The surface this nanobody covered on its target, a GCN5-related N-acetyltransferase from Pyrolobus fumarii, was a patch rich in aromatic side chains, spanning a helix face, the neighbouring strands and several loops. Nothing was measured in the lab: all structures were computed, and each effect was judged from the predicted interface.

Target sequence: MLRVKLLTGRHCCEHLIVTELREEHLREAYIVEVESFERPYPWEYFRFIAALSSGYSLIAICNGKIAGFVMAVPYEGGLAHIANMAVTPEYRRCKVGSALLSSIEYLLENNGFSLVFLETWVSNHAARRFYEAHGYRAIRIIPGYYEWGEAAVVYVKLLRQGIIGRDVPVLSGSL

Starting nanobody: QVQLVESGGGLVQPGRSLRLSCAASGYTFFILYIAWYRQAPGKQRELVASIASSGGTAYADSVKGRFTISRDNGKNTVYLQMNSLKPEDTAVYYCNVPRRGYWGQGTQVTVSS

Modelled complex:
Amino acid sequence: MLRVKLLTGRHCCEHLIVTELREEHLREAYIVEVESFERPYPWEYFRFIAALSSGYSLIAICNGKIAGFVMAVPYEGGLAHIANMAVTPEYRRCKVGSALLSSIEYLLENNGFSLVFLETWVSNHAARRFYEAHGYRAIRIIPGYYEWGEAAVVYVKLLRQGIIGRDVPVLSGSL
Amino acid sequence: QVQLVESGGGLVQPGRSLRLSCAASGYTFFILYIAWYRQAPGKQRELVASIASSGGTAYADSVKGRFTISRDNGKNTVYLQMNSLKPEDTAVYYCNVPRRGYWGQGTQVTVSS
Repeated sequence: MLRVKLLTGRHCCEHLIVTELREEHLREAYIVEVESFERPYPWEYFRFIAALSSGYSLIAICNGKIAGFVMAVPYEGGLAHIANMAVTPEYRRCKVGSALLSSIEYLLENNGFSLVFLETWVSNHAARRFYEAHGYRAIRIIPGYYEWGEAAVVYVKLLRQGIIGRDVPVLSGSL
Repeated sequence: QVQLVESGGGLVQPGRSLRLSCAASGYTFFILYIAWYRQAPGKQRELVASIASSGGTAYADSVKGRFTISRDNGKNTVYLQMNSLKPEDTAVYYCNVPRRGYWGQGTQVTVSS
């Protein structure tokens, strides 16, 4: 049969499911962590963040496989930290990241959170474009943040009921 | 630019207690998660306990019920209270911010009769 003019490598999820990250998903989600980062978290630390984000962590399932995850850790004052987020390289241009980000923002907003923040390394241009395209704003550079010596850029987004003009204690240098 | 200094180690008998301190200084603005690790001679460094600035904690199975991690944000210090110490707890103990590769000299804990 004649192949249609579909481009190879563009076969995205026919049915993308975003659902709660549960204990039974952790090992498969960790494969995405390892595939996605040059310096993945150790398994034990990955599990620690997952536990802290219980109730605010999601997976994206594509073709029966976990294609991505997001983990948000709640803080006082209506703040949530996206402590970890990844999409397997195979599905990066299939809006899996957008679905995860929109879903966690919706979940957080419905649960009374008003501000989401995260950080990434300053040379991570793909992640920076991704978050900026989703309404995140860079507010700070933290020199020497990462173990390889690179600075972090901190991004924030106000959800619908945002904190406007207020100081954010966790961003002010307090432990 | 963040500096972490471990202290409080020593030589103790089995069953006794020690309290380790991890004092943070410098640019402490964005320390959301901090952990204690340990390394015994000839072994790989292992995670012992973790604490988030939100208050959440986690422990390695080998120390659950005996060790308690806590933090004092007013002093920029994280503590590891180590009770019911065993010879198997002998190691150099380090604190670390997980996304940073900075490791101090650590503090030696020796549990021996």

Numbering ran sequentially along each chain, without an antibody scheme. Every round modified the current lead, initially the starting design, and only replacements that improved on it were carried forward.

## Round 1: I31T, Y33V

Within the binder's CDR1, I31T and Y33V sharply decreased predicted affinity. I31 had made no steady contact, but Y33 had rested against target I49, L52, H81 and A83 and hydrogen-bonded to H81. The variant could not be placed reliably, plausibly because valine lacks tyrosine's reach and hydroxyl.

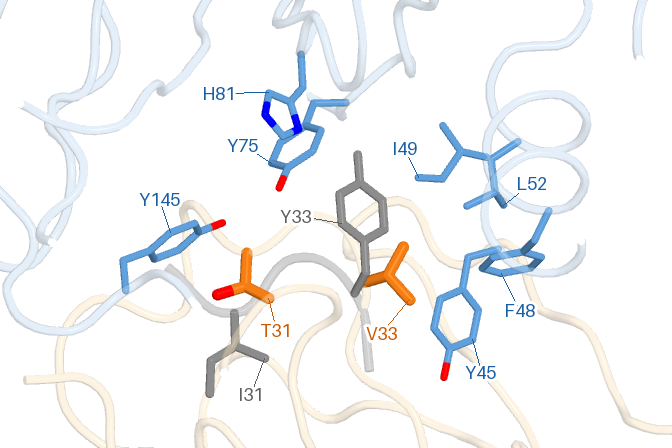
Y33V and I31T near target I49, L52 and H81, with old side chains in gray, new ones in orange and target residues in blue. The close-ups each come from a single predicted structure, whose polar contacts are dashed; some don't hold up in repeat predictions, and the text doesn't count them.

## Round 2: F29G, F30G, Y33F

For the F29G, F30G and Y33F variant, modelled binding deteriorated badly. In CDR1, F29 had touched target R140, while F30 had covered target F117, E119, I142, Y145 and V154. No convincing pose remained. With two rings removed as well, the loss could not be pinned on Y33's missing hydroxyl.

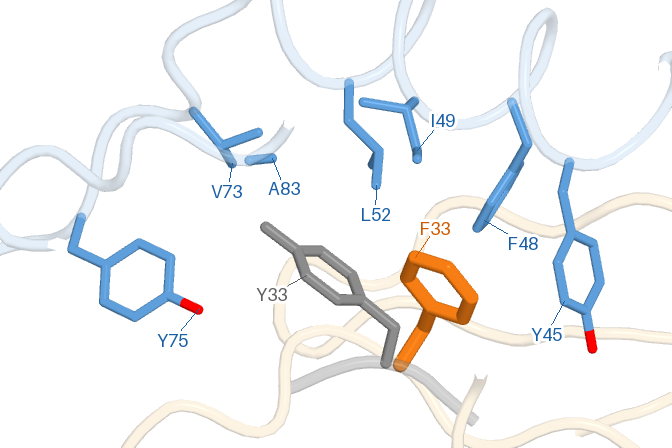
Y33F with target I49, L52, V73 and A83.

## Round 3: Y33T, S54Y

The model suggested that Y33T in CDR1 and S54Y in CDR2 greatly hindered recognition. Threonine was probably too short to fill Y33's place, and a bulky ring replaced the serine lying against target Y75. The predicted complex was too uncertain to read new contacts from.

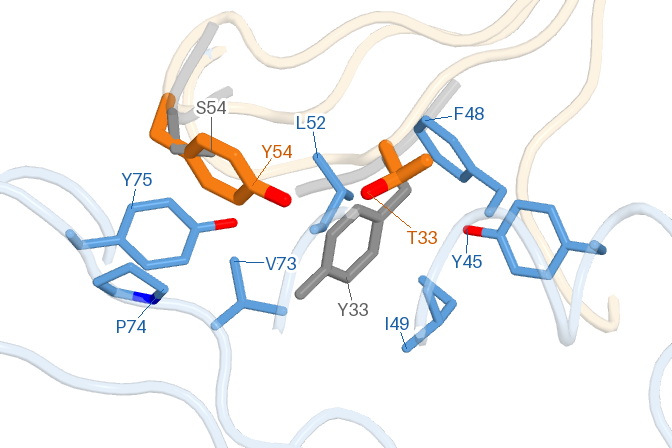
Y33T and S54Y, laid onto the earlier design's pose, with target I49, L52 and Y75.

## Round 4: A52V, S53T, R99S

Together, A52V, S53T and R99S caused a large drop in predicted affinity. In CDR2, A52 had grazed target F48 and L52, and S53 had hydrogen-bonded to target Y75. CDR3's R99 had lain against target Y41 and hydrogen-bonded to it and to the backbones of A83 and E147. Serine could hardly span that network, which may explain why no dependable pose emerged.

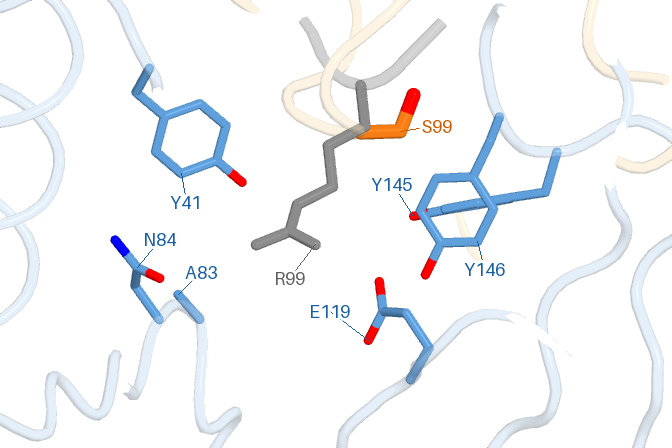
R99S with target Y41, A83 and Y146.

## Round 5: F29V, I51L

With F29V in CDR1 and I51L in CDR2, binding was expected to deteriorate severely. F29 had leaned on target R140, and I51 had only brushed target F48. These modest contacts did not explain why the model could no longer position the binder.

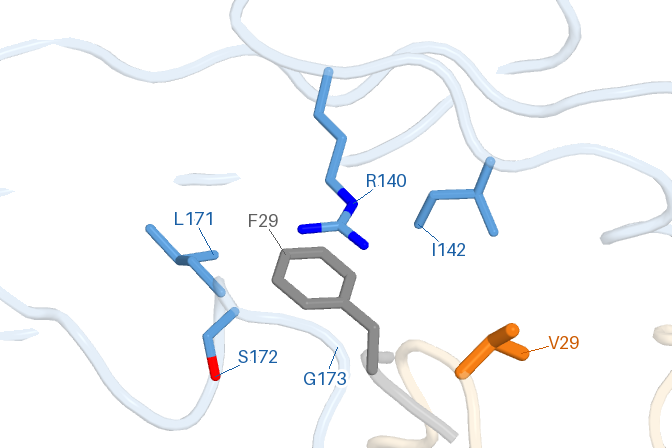
F29V with target R140 and I142.

## Round 6: A52M, R100Q

The model indicated that A52M and R100Q strongly impaired recognition, leaving no credible pose. Methionine added bulk where CDR2 approached target F48 and L52. Glutamine removed the charge and some length from CDR3's R100, which had rested on target Y145 and hydrogen-bonded to its backbone. Either could have mattered.

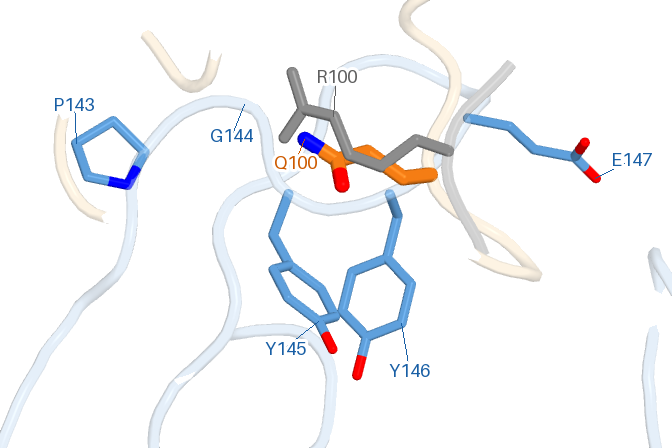
R100Q with target G144, Y145 and Y146.

## Round 7: Y27W, Y33R, S54T

The Y27W, Y33R and S54T replacements lowered computed affinity steeply. CDR1's Y27 had contacted target I142 and P143, and S54 had contacted target Y75. The binding geometry became uncertain, perhaps because arginine brought a charge into Y33's largely nonpolar site.

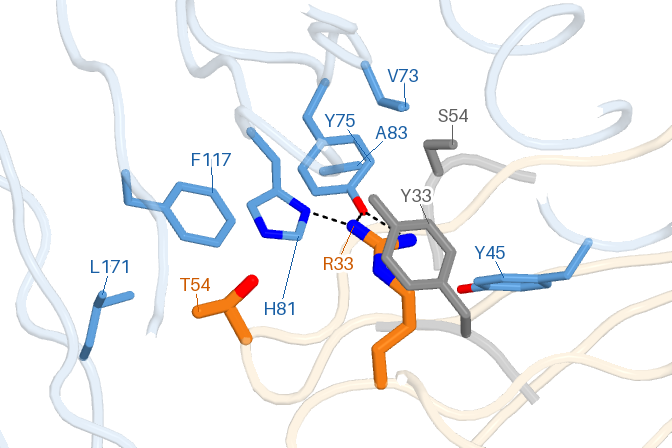
Y33R and S54T with target Y75, H81 and A83.

## Round 8: Y33W, G56E

For the Y33W and G56E variant, predicted binding was far poorer, with no trustworthy pose. Tryptophan kept an aromatic ring but may have fitted badly beside target H81. Glutamate added charge where CDR2's G56 had skimmed the hydrophobic target residues F48 and L52.

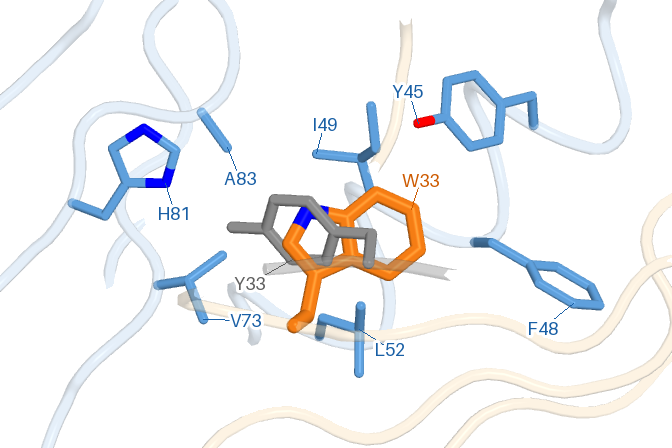
Y33W with target I49, L52 and H81.

## Round 9: F29S, F30L, I51T

The model suggested that F29S, F30L and I51T enhanced recognition, and this variant became the current lead. In CDR1, S29 gave up the contact with target R140, and L30 kept only target I142 and V154. CDR2's T51 grazed target F48, as isoleucine had.

Elsewhere, binder S50 reached target Y45 and binder Y102 reached target Y145, while R100 lost its hydrogen bond to the Y145 backbone. Smaller side chains may have let the binder settle better, but none could be credited individually.

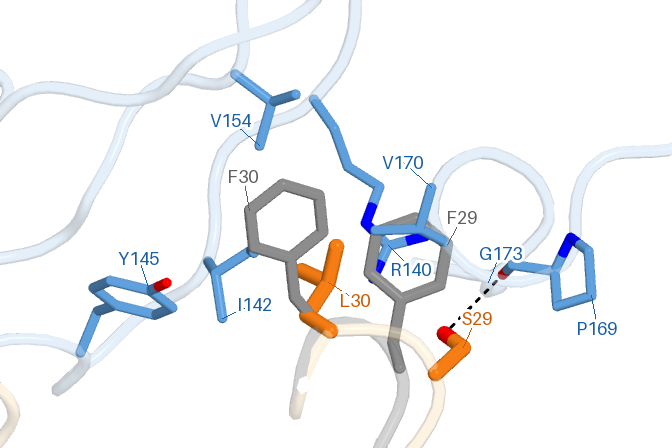
F30L and F29S with target R140, I142 and V154.

## Round 10: G55R, G101S

Introducing G55R and G101S greatly decreased predicted affinity and left the pose unresolved. CDR2's G55 had lightly touched target L52, and CDR3's G101 had brushed target Y146 and E147. Such faint contacts explained little, though glycine may have allowed backbone shapes these loops needed.

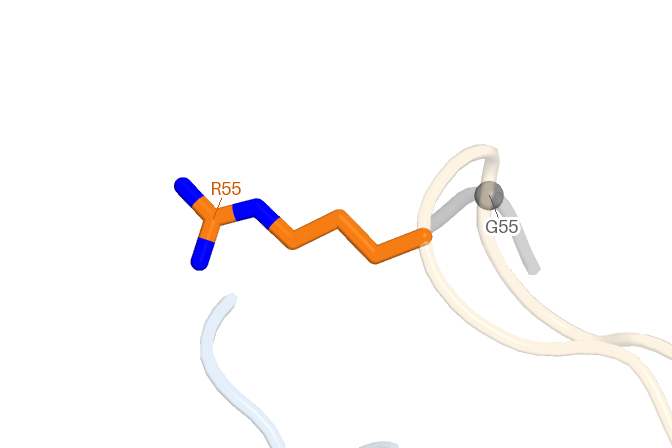
G55R, laid onto the earlier design's pose, with no target residue close enough to draw.

## Round 11: S54Y, G101L

For the S54Y and G101L variant, modelled binding worsened greatly. Y54 added target E76 to the Y75 contact, and L101 lay against target E147 and hydrogen-bonded to it through its own backbone. However, the pose shifted. Binder L30 and Y33 gained contacts, but L32 lost target F117, and L47 and S50 lost target Y45. The added bulk may have unseated the binder.

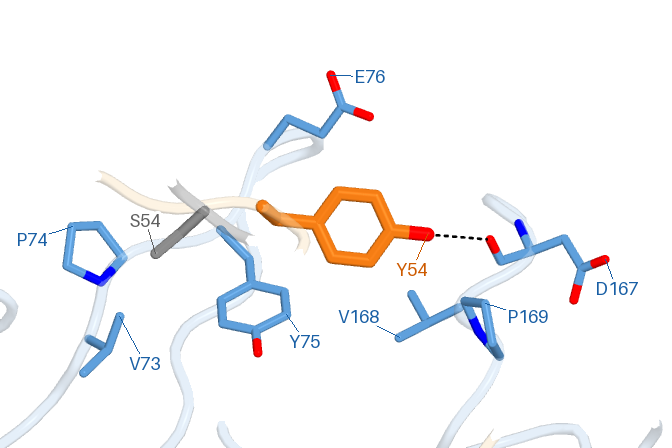
S54Y with target P74, Y75 and E76.

## Round 12: L30F, T51I

The model suggested that L30F and T51I, which restored two starting residues, hindered recognition. F30 regained target F117, E119 and Y145, and I51 still only grazed target F48. Y33 picked up F48, but L47 and S50 left target Y45, and Y102 left target Y145. Since S29 stayed, the L30/T51 pair evidently contributed to the current lead's advantage.

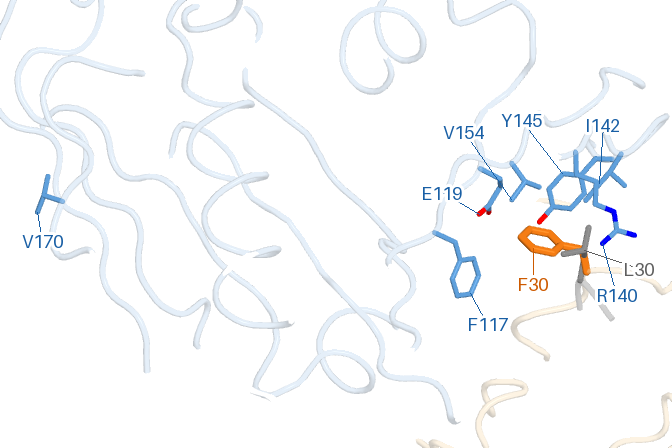
L30F with target F117, E119, I142 and Y145.

## Round 13: Y33E, Y102F

Making Y33E and Y102F cut predicted affinity sharply. E33 hydrogen-bonded to target Y75 and H81, and through its backbone to Y45. It kept target I49 but lost L52 and A83. In CDR3, F102 slipped off target Y145 and merely skimmed G144 and E147. Extra hydrogen bonds apparently could not offset lost packing and the likely cost of burying a carboxylate.

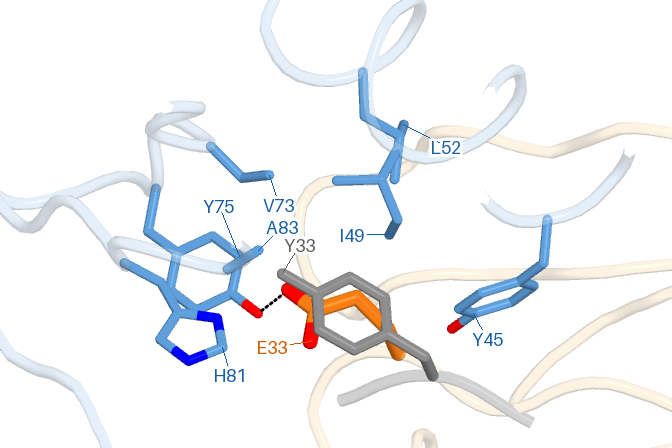
Y33E with target Y45, I49, Y75 and H81.

## Round 14: S50M, S53L

For the S50M and S53L variant, predicted binding improved greatly, making it the current lead. In CDR2, S50 had touched target Y45 and F48, and methionine extended this to I49 and L52. L53 settled against target Y75, which serine by then only brushed. Both replacements put nonpolar side chains against aromatic or aliphatic surface, a likely source of their joint benefit.

The pose shifted too. Framework L47 reached target F48, S54 hydrogen-bonded to the target P74 backbone, Y33 traded target A83 for V73, and Y102 left target Y145.

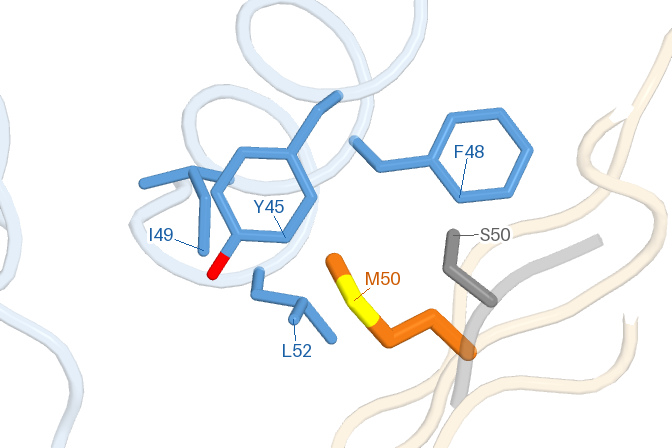
S50M with target Y45, F48, I49 and L52.

## Round 15: L32I, A58L, R100I

The model indicated that L32I, A58L and R100I severely hindered recognition. CDR1's I32 added target Y75 to H81 and F117, while CDR2's L58 kept target F48 but lost L52. I100 contacted target Y145 and Y146, exchanging arginine's hydrogen bond to the Y145 backbone, present again in the current lead, for a main-chain bond with E147. The binder moved, and Y33, L47 and M50 all lost hydrophobic contacts, which probably outweighed the gains.

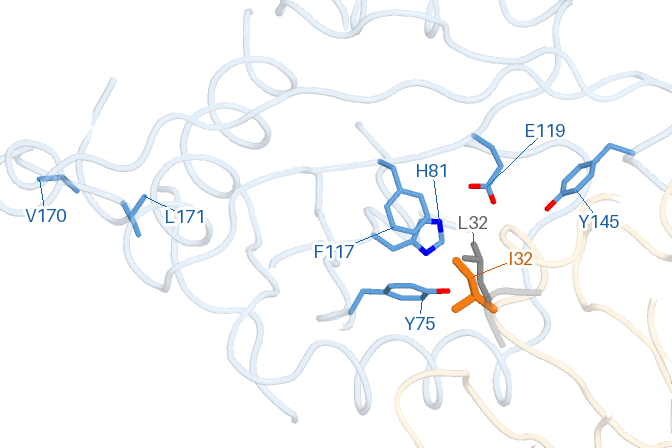
L32I with target Y75, H81 and F117.

## Round 16: S29R, Y33G, S54T

Combined, S29R, Y33G and S54T greatly reduced computed affinity. Position 29 stayed peripheral, but G33 lost all of tyrosine's packing and its bond to target H81. T54 kept target Y75 without the P74 hydrogen bond. In the shifted pose, binder L32 moved onto target I49 and A83, seemingly a poor substitute for the missing ring.

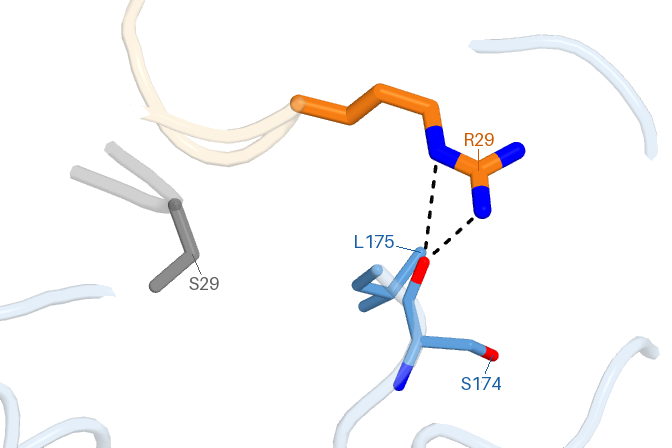
S29R, with the old binder laid onto the new pose, near target S174 and L175.

## Round 17: S29T, A52D, A58K

For the S29T, A52D and A58K variant, binding was predicted to deteriorate steeply. T29 made only glancing contacts. D52 pressed against target L52 and Y75, where alanine had only skimmed the surface, and K58 added target A51 to F48 and L52. Both brought charge onto a mostly nonpolar patch, probably at a cost in desolvation. Binder L30 also lost target I142.

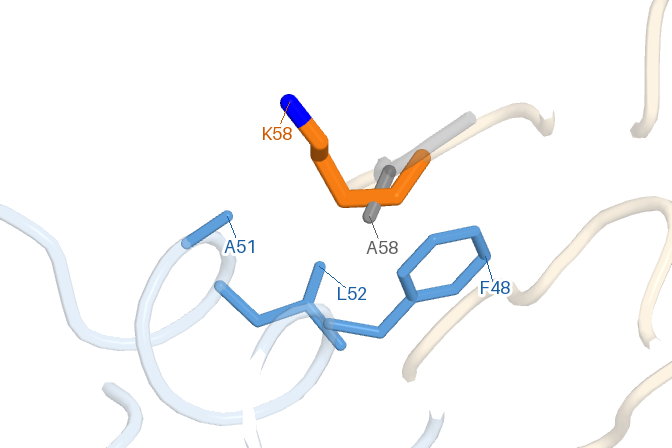
A58K with target F48, A51 and L52.

## Round 18: M50S, A58L, R99H

The model suggested that M50S, A58L and R99H strongly hindered recognition. S50 and L58 each retained only target F48. H99 kept target Y41 and the main-chain bond with E147, and added R39 and Y146. The pose shifted, costing L47 its contact with target F48 and S54 its bond to target P74. Thinner coverage of the helix was a plausible cause.

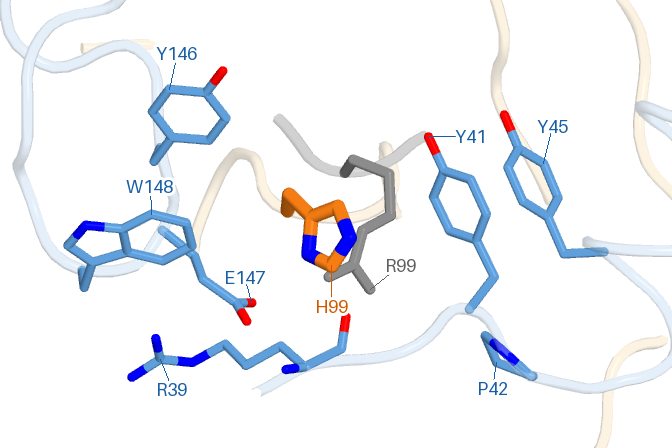
R99H with target R39, Y41, Y146 and E147.

## What this target wanted

The best design came from round 14 and carried F29S, F30L, S50M, I51T and S53L. Its interface was confidently modelled, and its predicted binding was far better than at the start.

Final nanobody: QVQLVESGGGLVQPGRSLRLSCAASGYTSLILYIAWYRQAPGKQRELVAMTALSGGTAYADSVKGRFTISRDNGKNTVYLQMNSLKPEDTAVYYCNVPRRGYWGQGTQVTVSS

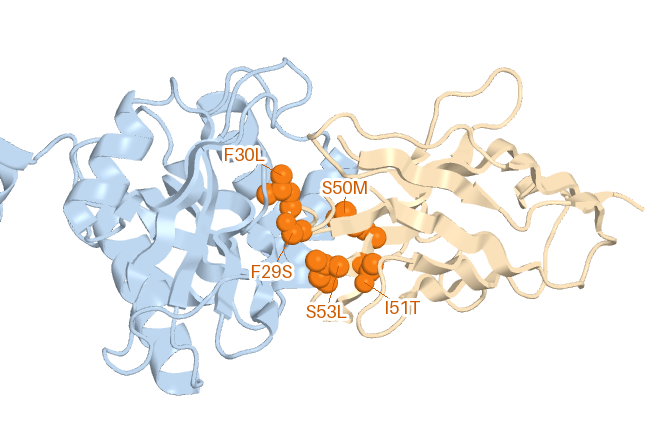
The whole final complex, with the target in pale blue, the binder in pale orange and side chains that differ from the start as orange spheres.

The predictions favored nonpolar coverage of the target helix around Y45, F48, I49 and L52, supplied by binder L47, a long flexible M50, a small A58 and P98. They favored tyrosine at binder position 33, combining hydrophobic packing with a hydrogen bond to target H81. Every variant replacing it fared far worse, although each carried other replacements too.

On the target strands, the preferred set was binder L32 against H81 and F117, L53 against Y75, and a small S54 bonding to the P74 backbone. Leucine at binder position 30, paired with T51, suited target I142 better than phenylalanine paired with I51. In CDR3, the best design kept R99 against target Y41 and R100 against Y145, both hydrogen-bonding to the target backbone.

The predictions argued against charge facing the hydrophobic helix, extra bulk at binder positions 52, 54 and 58, and replacing G55, G56 or G101, though these were tested only in combination. More contacts at one residue were no reason to prefer a replacement if the rest of the binder lost its seating.